Researcher: The target is a CinA C-terminal domain-containing protein, possibly a single domain of it: MMQSSRDSIRKMILEEIGASALEGTPSTFLGSIVTGVALAVGESELNYLGASRQVTPEMVRVRVGAFTSGTVTTIDAVHSLTSGSTDVTTRIHRRGDLERLEISGGAPSLGVDDTTEWPGRFTVRALYRDGLELIIPMSEANTAHKRSSVWTIFNALREDLAAR

The starting design is a 72-residue minibinder: SPNLNPEEQVELEETEDDFYMYYWEAFNEVKNDEAKQAVVEAFQARFKAAETIAAKKRVTEEFRKWLERLKQ

How does it sit?

Modeller: Mainly on its first helix. Binder D17 and Y20 meet the target stretch from G18 to E23, while binder M21 and W24 cover a hydrophobic patch around target L14. From the second helix, K48 forms a salt bridge with target E23. All structures and effects here are computed, not measured, with each outcome resting on a prediction model's interface score.

Researcher: What does F27M+N28L do? F27 has no steady contact, and N28 hydrogen-bonds to target D7.

Modeller: It scores above the start and becomes the working design. M27 grazes target S27, and L28 rests against target R10. Added nonpolar contact may help, though neither substitution is isolated.

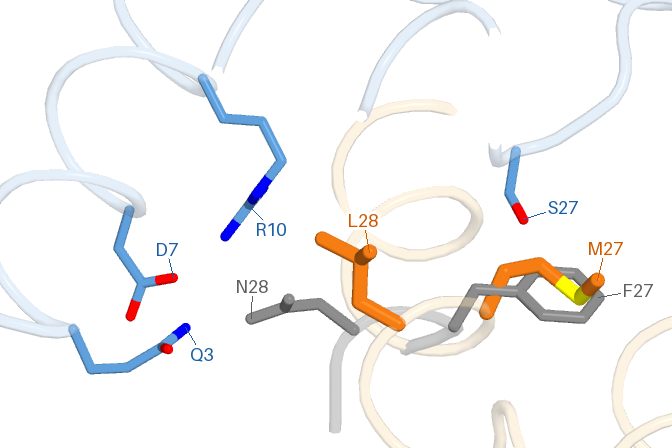
F27M+N28L near target Q3, D7, R10 and S27, with old side chains gray, new ones orange and target residues blue. Dashes in these pictures mark polar contacts in a single prediction; only those that persist from model to model count as bonds in the text.

Researcher: And E13Q, at a first-helix glutamate with no lasting contact?

Modeller: Predicted affinity increases, so Q13 is carried forward. It hydrogen-bonds to target S20, perhaps because an amide can donate a bond where a carboxylate cannot.

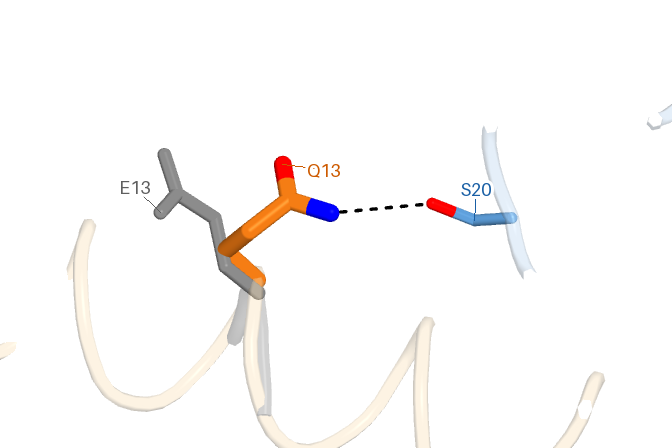
E13Q beside target S20.

Researcher: D17 touches target G18 and hydrogen-bonds to the target's A19 and S20 backbone and S20 side chain. What about D17E?

Modeller: It scores far below the working design. E17 keeps only the hydrogen bond to target A19, and binder Q13 also loses target S20. The longer side chain probably fits this site poorly.

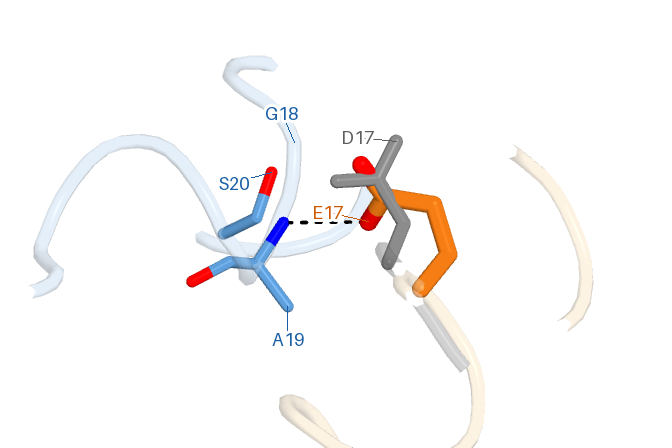
D17E with target G18, A19 and S20.

Researcher: W24 lies against target L14, L22, S27 and L30 and bonds to the target A19 backbone, while K48 pairs with target E23. How does W24L+K48H fare?

Modeller: Predicted affinity decreases sharply, and the binder cannot be placed reliably. Losing the large ring, the salt bridge or both could be responsible.

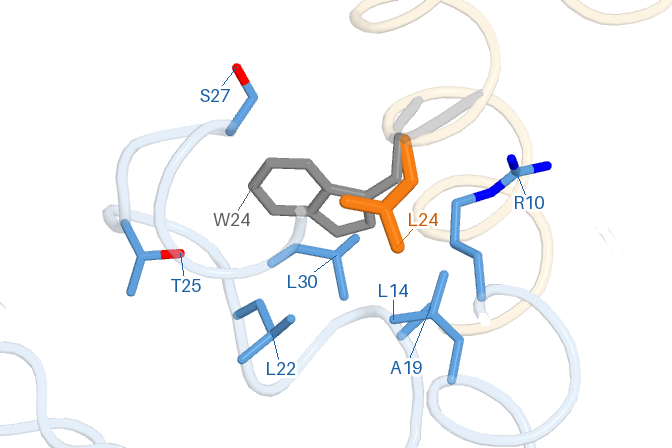
W24L, overlaid on the earlier pose, among target L14, L22, S27 and L30.

Researcher: And E16M+L28D? Binder E16 sits near the like-charged target E23, and L28 touches target R10.

Modeller: This is superior by the score and becomes the working design. M16 brushes target S20 and E23, D28 hydrogen-bonds to target Q3, and binder E25 now meets target R10. Relieving repulsion at position 16 may help, but D28 approaches the acidic target D7, and the two effects cannot be separated.

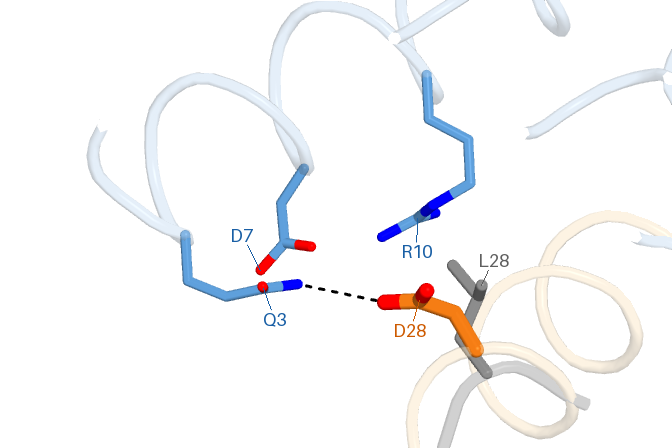
L28D with target Q3, D7 and R10.

Researcher: Y20 contacts target A19, S20 and E23, hydrogen-bonding to the last, and E25 leans on target R10. What comes of Y20F+E25I?

Modeller: The score is about level, so the working design stays. F20 keeps the packing without the hydrogen bond. I25 loses target R10, which forms a salt bridge with binder D28, possibly compensating.

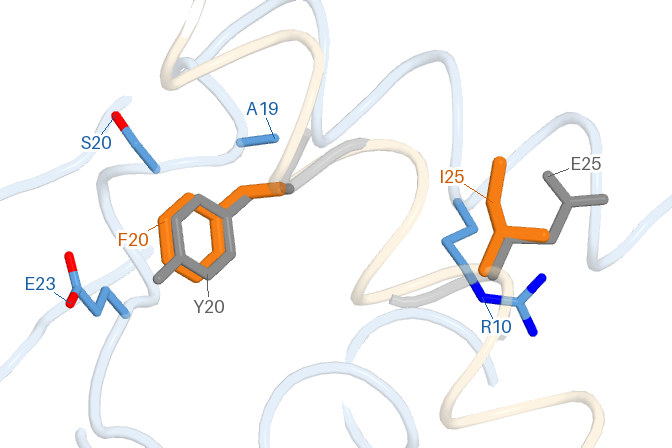
Y20F+E25I with target R10, A19, S20 and E23.

Researcher: What about M21F+W24Y? M21 touches target K11, L14 and A19, and W24 covers the target's leucines.

Modeller: Predicted affinity decreases. F21 loses target A19, while Y24 gives up target L14 and A19 and hydrogen-bonds to target L22 and T25. The new polar contacts apparently fail to replace the original fit.

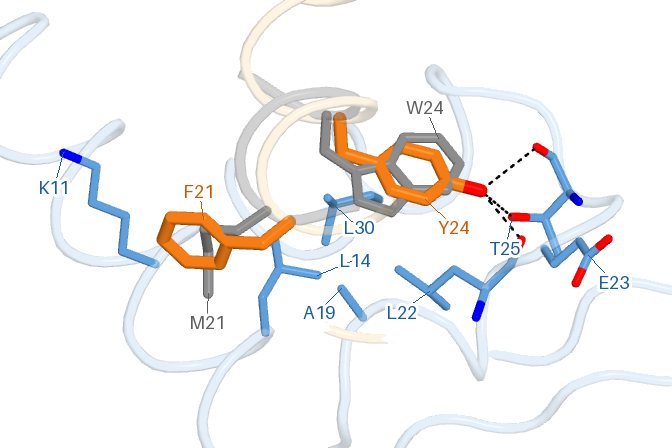
M21F+W24Y among target K11, L14, A19, L22 and T25.

Researcher: And D17I+W24Y, replacing both residues that bond to the target A19 backbone?

Modeller: It is far inferior by the score. The pose shifts: I17 lies against target K11, L14, E15 and A19, and Y24 reaches target R10. Isoleucine cannot reproduce aspartate's hydrogen bonds, which probably contributes.

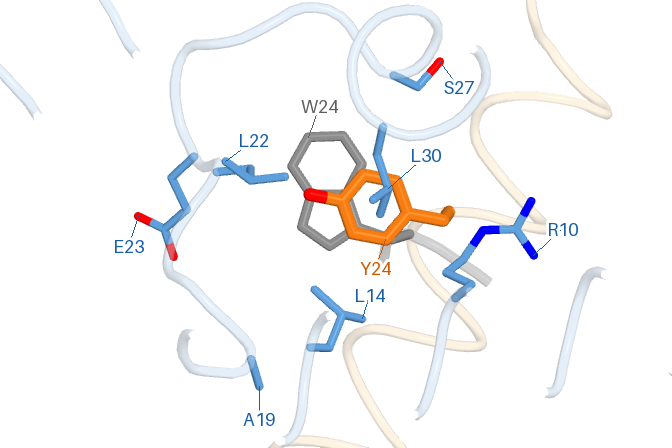
W24Y with target R10, L14, S27 and L30.

Researcher: Y20W+W24Y changes the rings facing target E23 and the leucine patch. How does it compare?

Modeller: It scores below the working design. W20 packs much as tyrosine does, but target E23 loses both that hydrogen bond and its salt bridge with binder K48. Y24 bonds to the target L22 backbone and leaves target L14. Either substitution could be the cause.

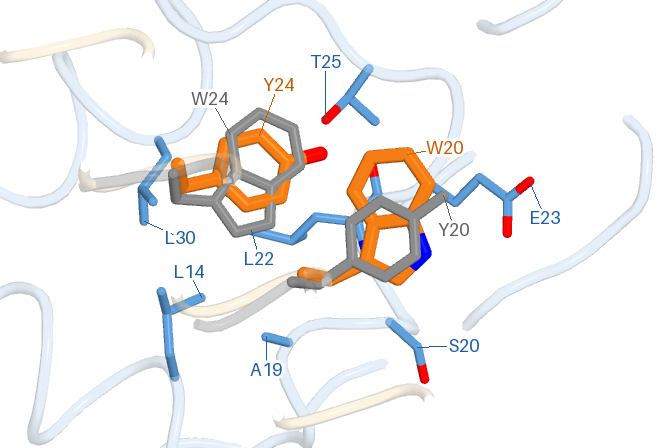
Y20W+W24Y near target L14, S20, L22 and E23.

Researcher: What of W24F alone, given tryptophan's leucine contacts and backbone bond?

Modeller: Predicted affinity is essentially unchanged, and W24 stays. F24 still touches target L14, L22, S27 and L30 without the hydrogen bond, suggesting that covering this patch matters more.

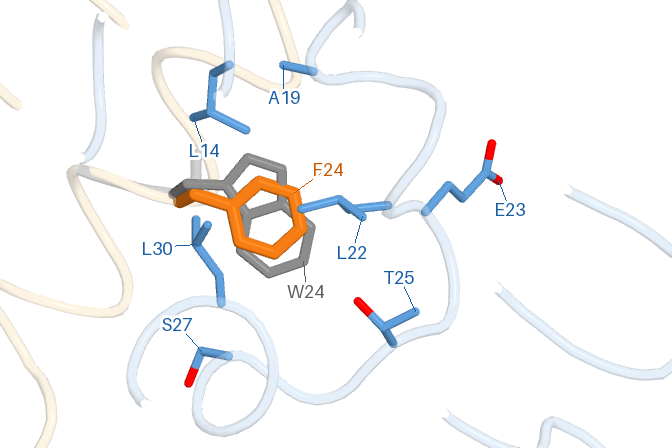
W24F against target L14, L22, S27 and L30.

Researcher: M16 only skims target S20 and E23. What happens with M16R?

Modeller: It scores about the same and is not kept. R16 hydrogen-bonds to target S20 and forms a salt bridge with target E23, so contacts alone do not explain the result.

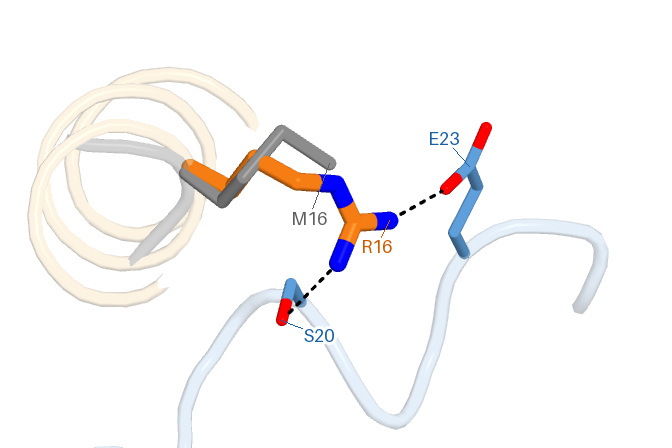
M16R beside target S20 and E23.

Researcher: And M21H+W24V, at the two residues sharing target L14?

Modeller: The design falls far below the working design in score, with no dependable binding pose. A more polar residue and a much smaller one probably leave the hydrophobic patch poorly covered.

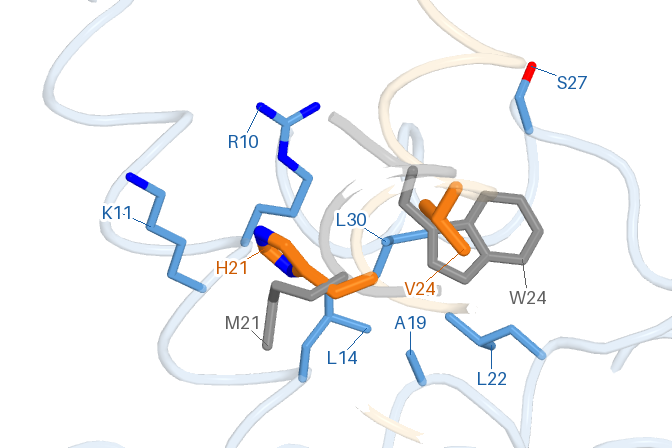
M21H+W24V, overlaid on the earlier pose, near target K11, L14, L22 and L30.

Researcher: What does Y20F do by itself, where the hydroxyl bonds to target E23?

Modeller: Predicted affinity holds steady, and Y20 remains. F20 still lies against target A19, S20 and E23, so the hydroxyl appears dispensable.

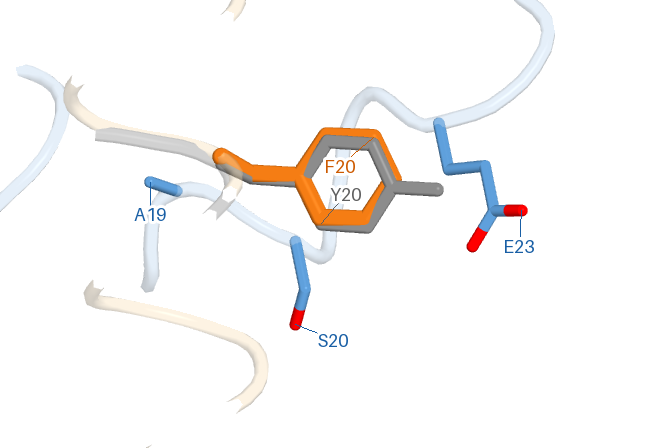
Y20F with target A19, S20 and E23.

Researcher: How about E41D+R69K, in the binder's second and third helices, where neither residue has a steady target contact?

Modeller: The two designs are comparable by the score, and neither substitution is kept. The new residues also make no lasting contact and preserve the charges, which likely explains it.

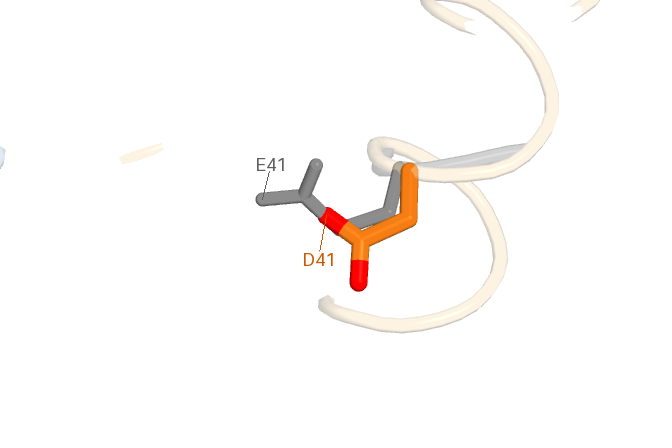
E41D, with no target residue close enough to draw.

Researcher: D17 still bonds to target A19 and S20. What does D17E do now that M16 and D28 are present?

Modeller: It is inferior by the score. Here E17 retains the hydrogen bonds, while target R6 pairs with binder D28 but also nears the like-charged binder K31. These contacts give no clear explanation, though the extra length may again be costly.

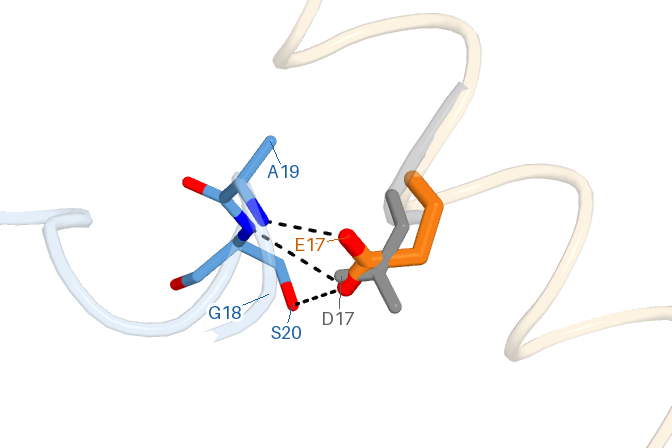
D17E beside target G18, A19 and S20.

Researcher: And Y20R+M27I? Y20 lies over target A19, S20 and E23, and M27 just reaches target S27.

Modeller: There is a large decrease in predicted affinity, and the binder's placement becomes uncertain. Losing the ring is a plausible cause, although I27 may contribute.

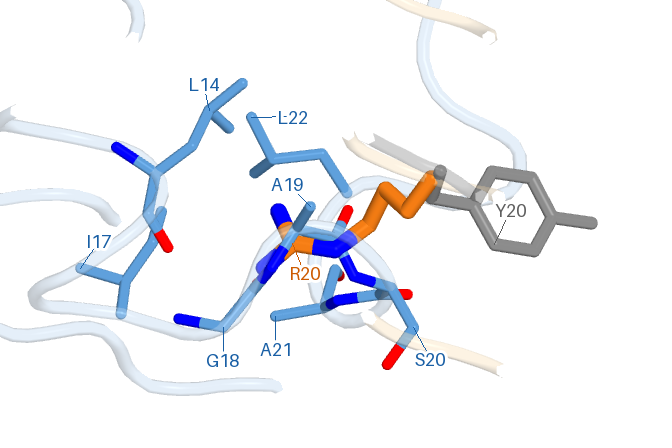
Y20R, overlaid on the earlier pose, near target G18, A19, S20 and L22.

Researcher: What about M21A+E25Q? M21 contacts target K11, L14 and A19, and E25 contacts target R10.

Modeller: This scores below the working design. Q25 keeps target R10, but A21 makes only faint contact with target R10, L14 and A19. Lost packing is the likelier cause, though the charge change is not separated from it.

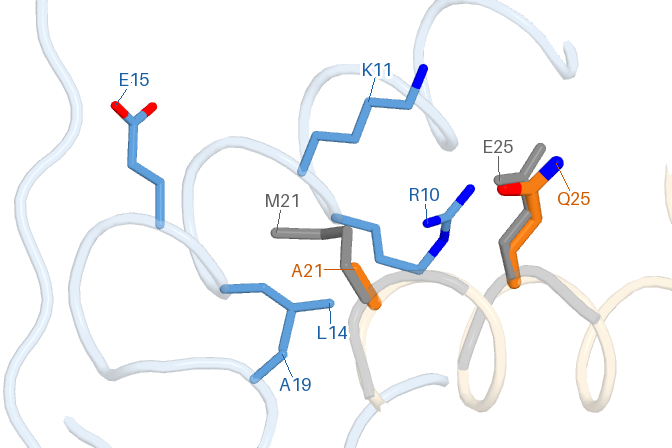
M21A+E25Q with target R10, K11, L14 and A19.

Researcher: Which design is best overall?

Modeller: The one carrying E13Q+E16M+F27M+N28D, which scores far above the start and has a confidently predicted interface: SPNLNPEEQVELQETMDDFYMYYWEAMDEVKNDEAKQAVVEAFQARFKAAETIAAKKRVTEEFRKWLERLKQ

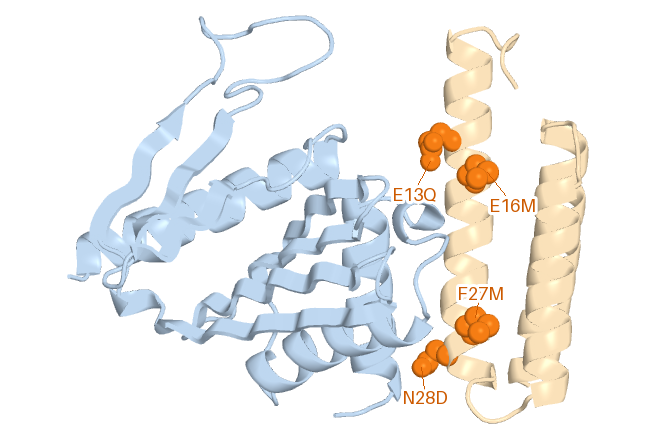
The final complex, with the target pale blue, the binder pale orange and side chains that differ from the start as orange spheres.

Researcher: What does this target want from a binder?

Modeller: The predictions favor a helix that combines a short polar anchor with broad hydrophobic packing. Aspartate at binder position 17 grips the target A19 and S20 backbone, supported by glutamine at 13. Positions 20 and 24 suit aromatic rings, with phenylalanine tolerated at either, and methionine at 21 helps cover target L14. Around that core, the best design has M16, M27 and D28, whose separate contributions are unresolved, with E25 against target R10 and K48 paired with target E23.

The predictions disfavor glutamate at 17. Paired substitutions also fare poorly when they put isoleucine at 17, arginine at 20, or tyrosine, leucine or valine at 24, or when they replace M21. An extra hydrogen bond or salt bridge does not by itself ensure higher predicted affinity.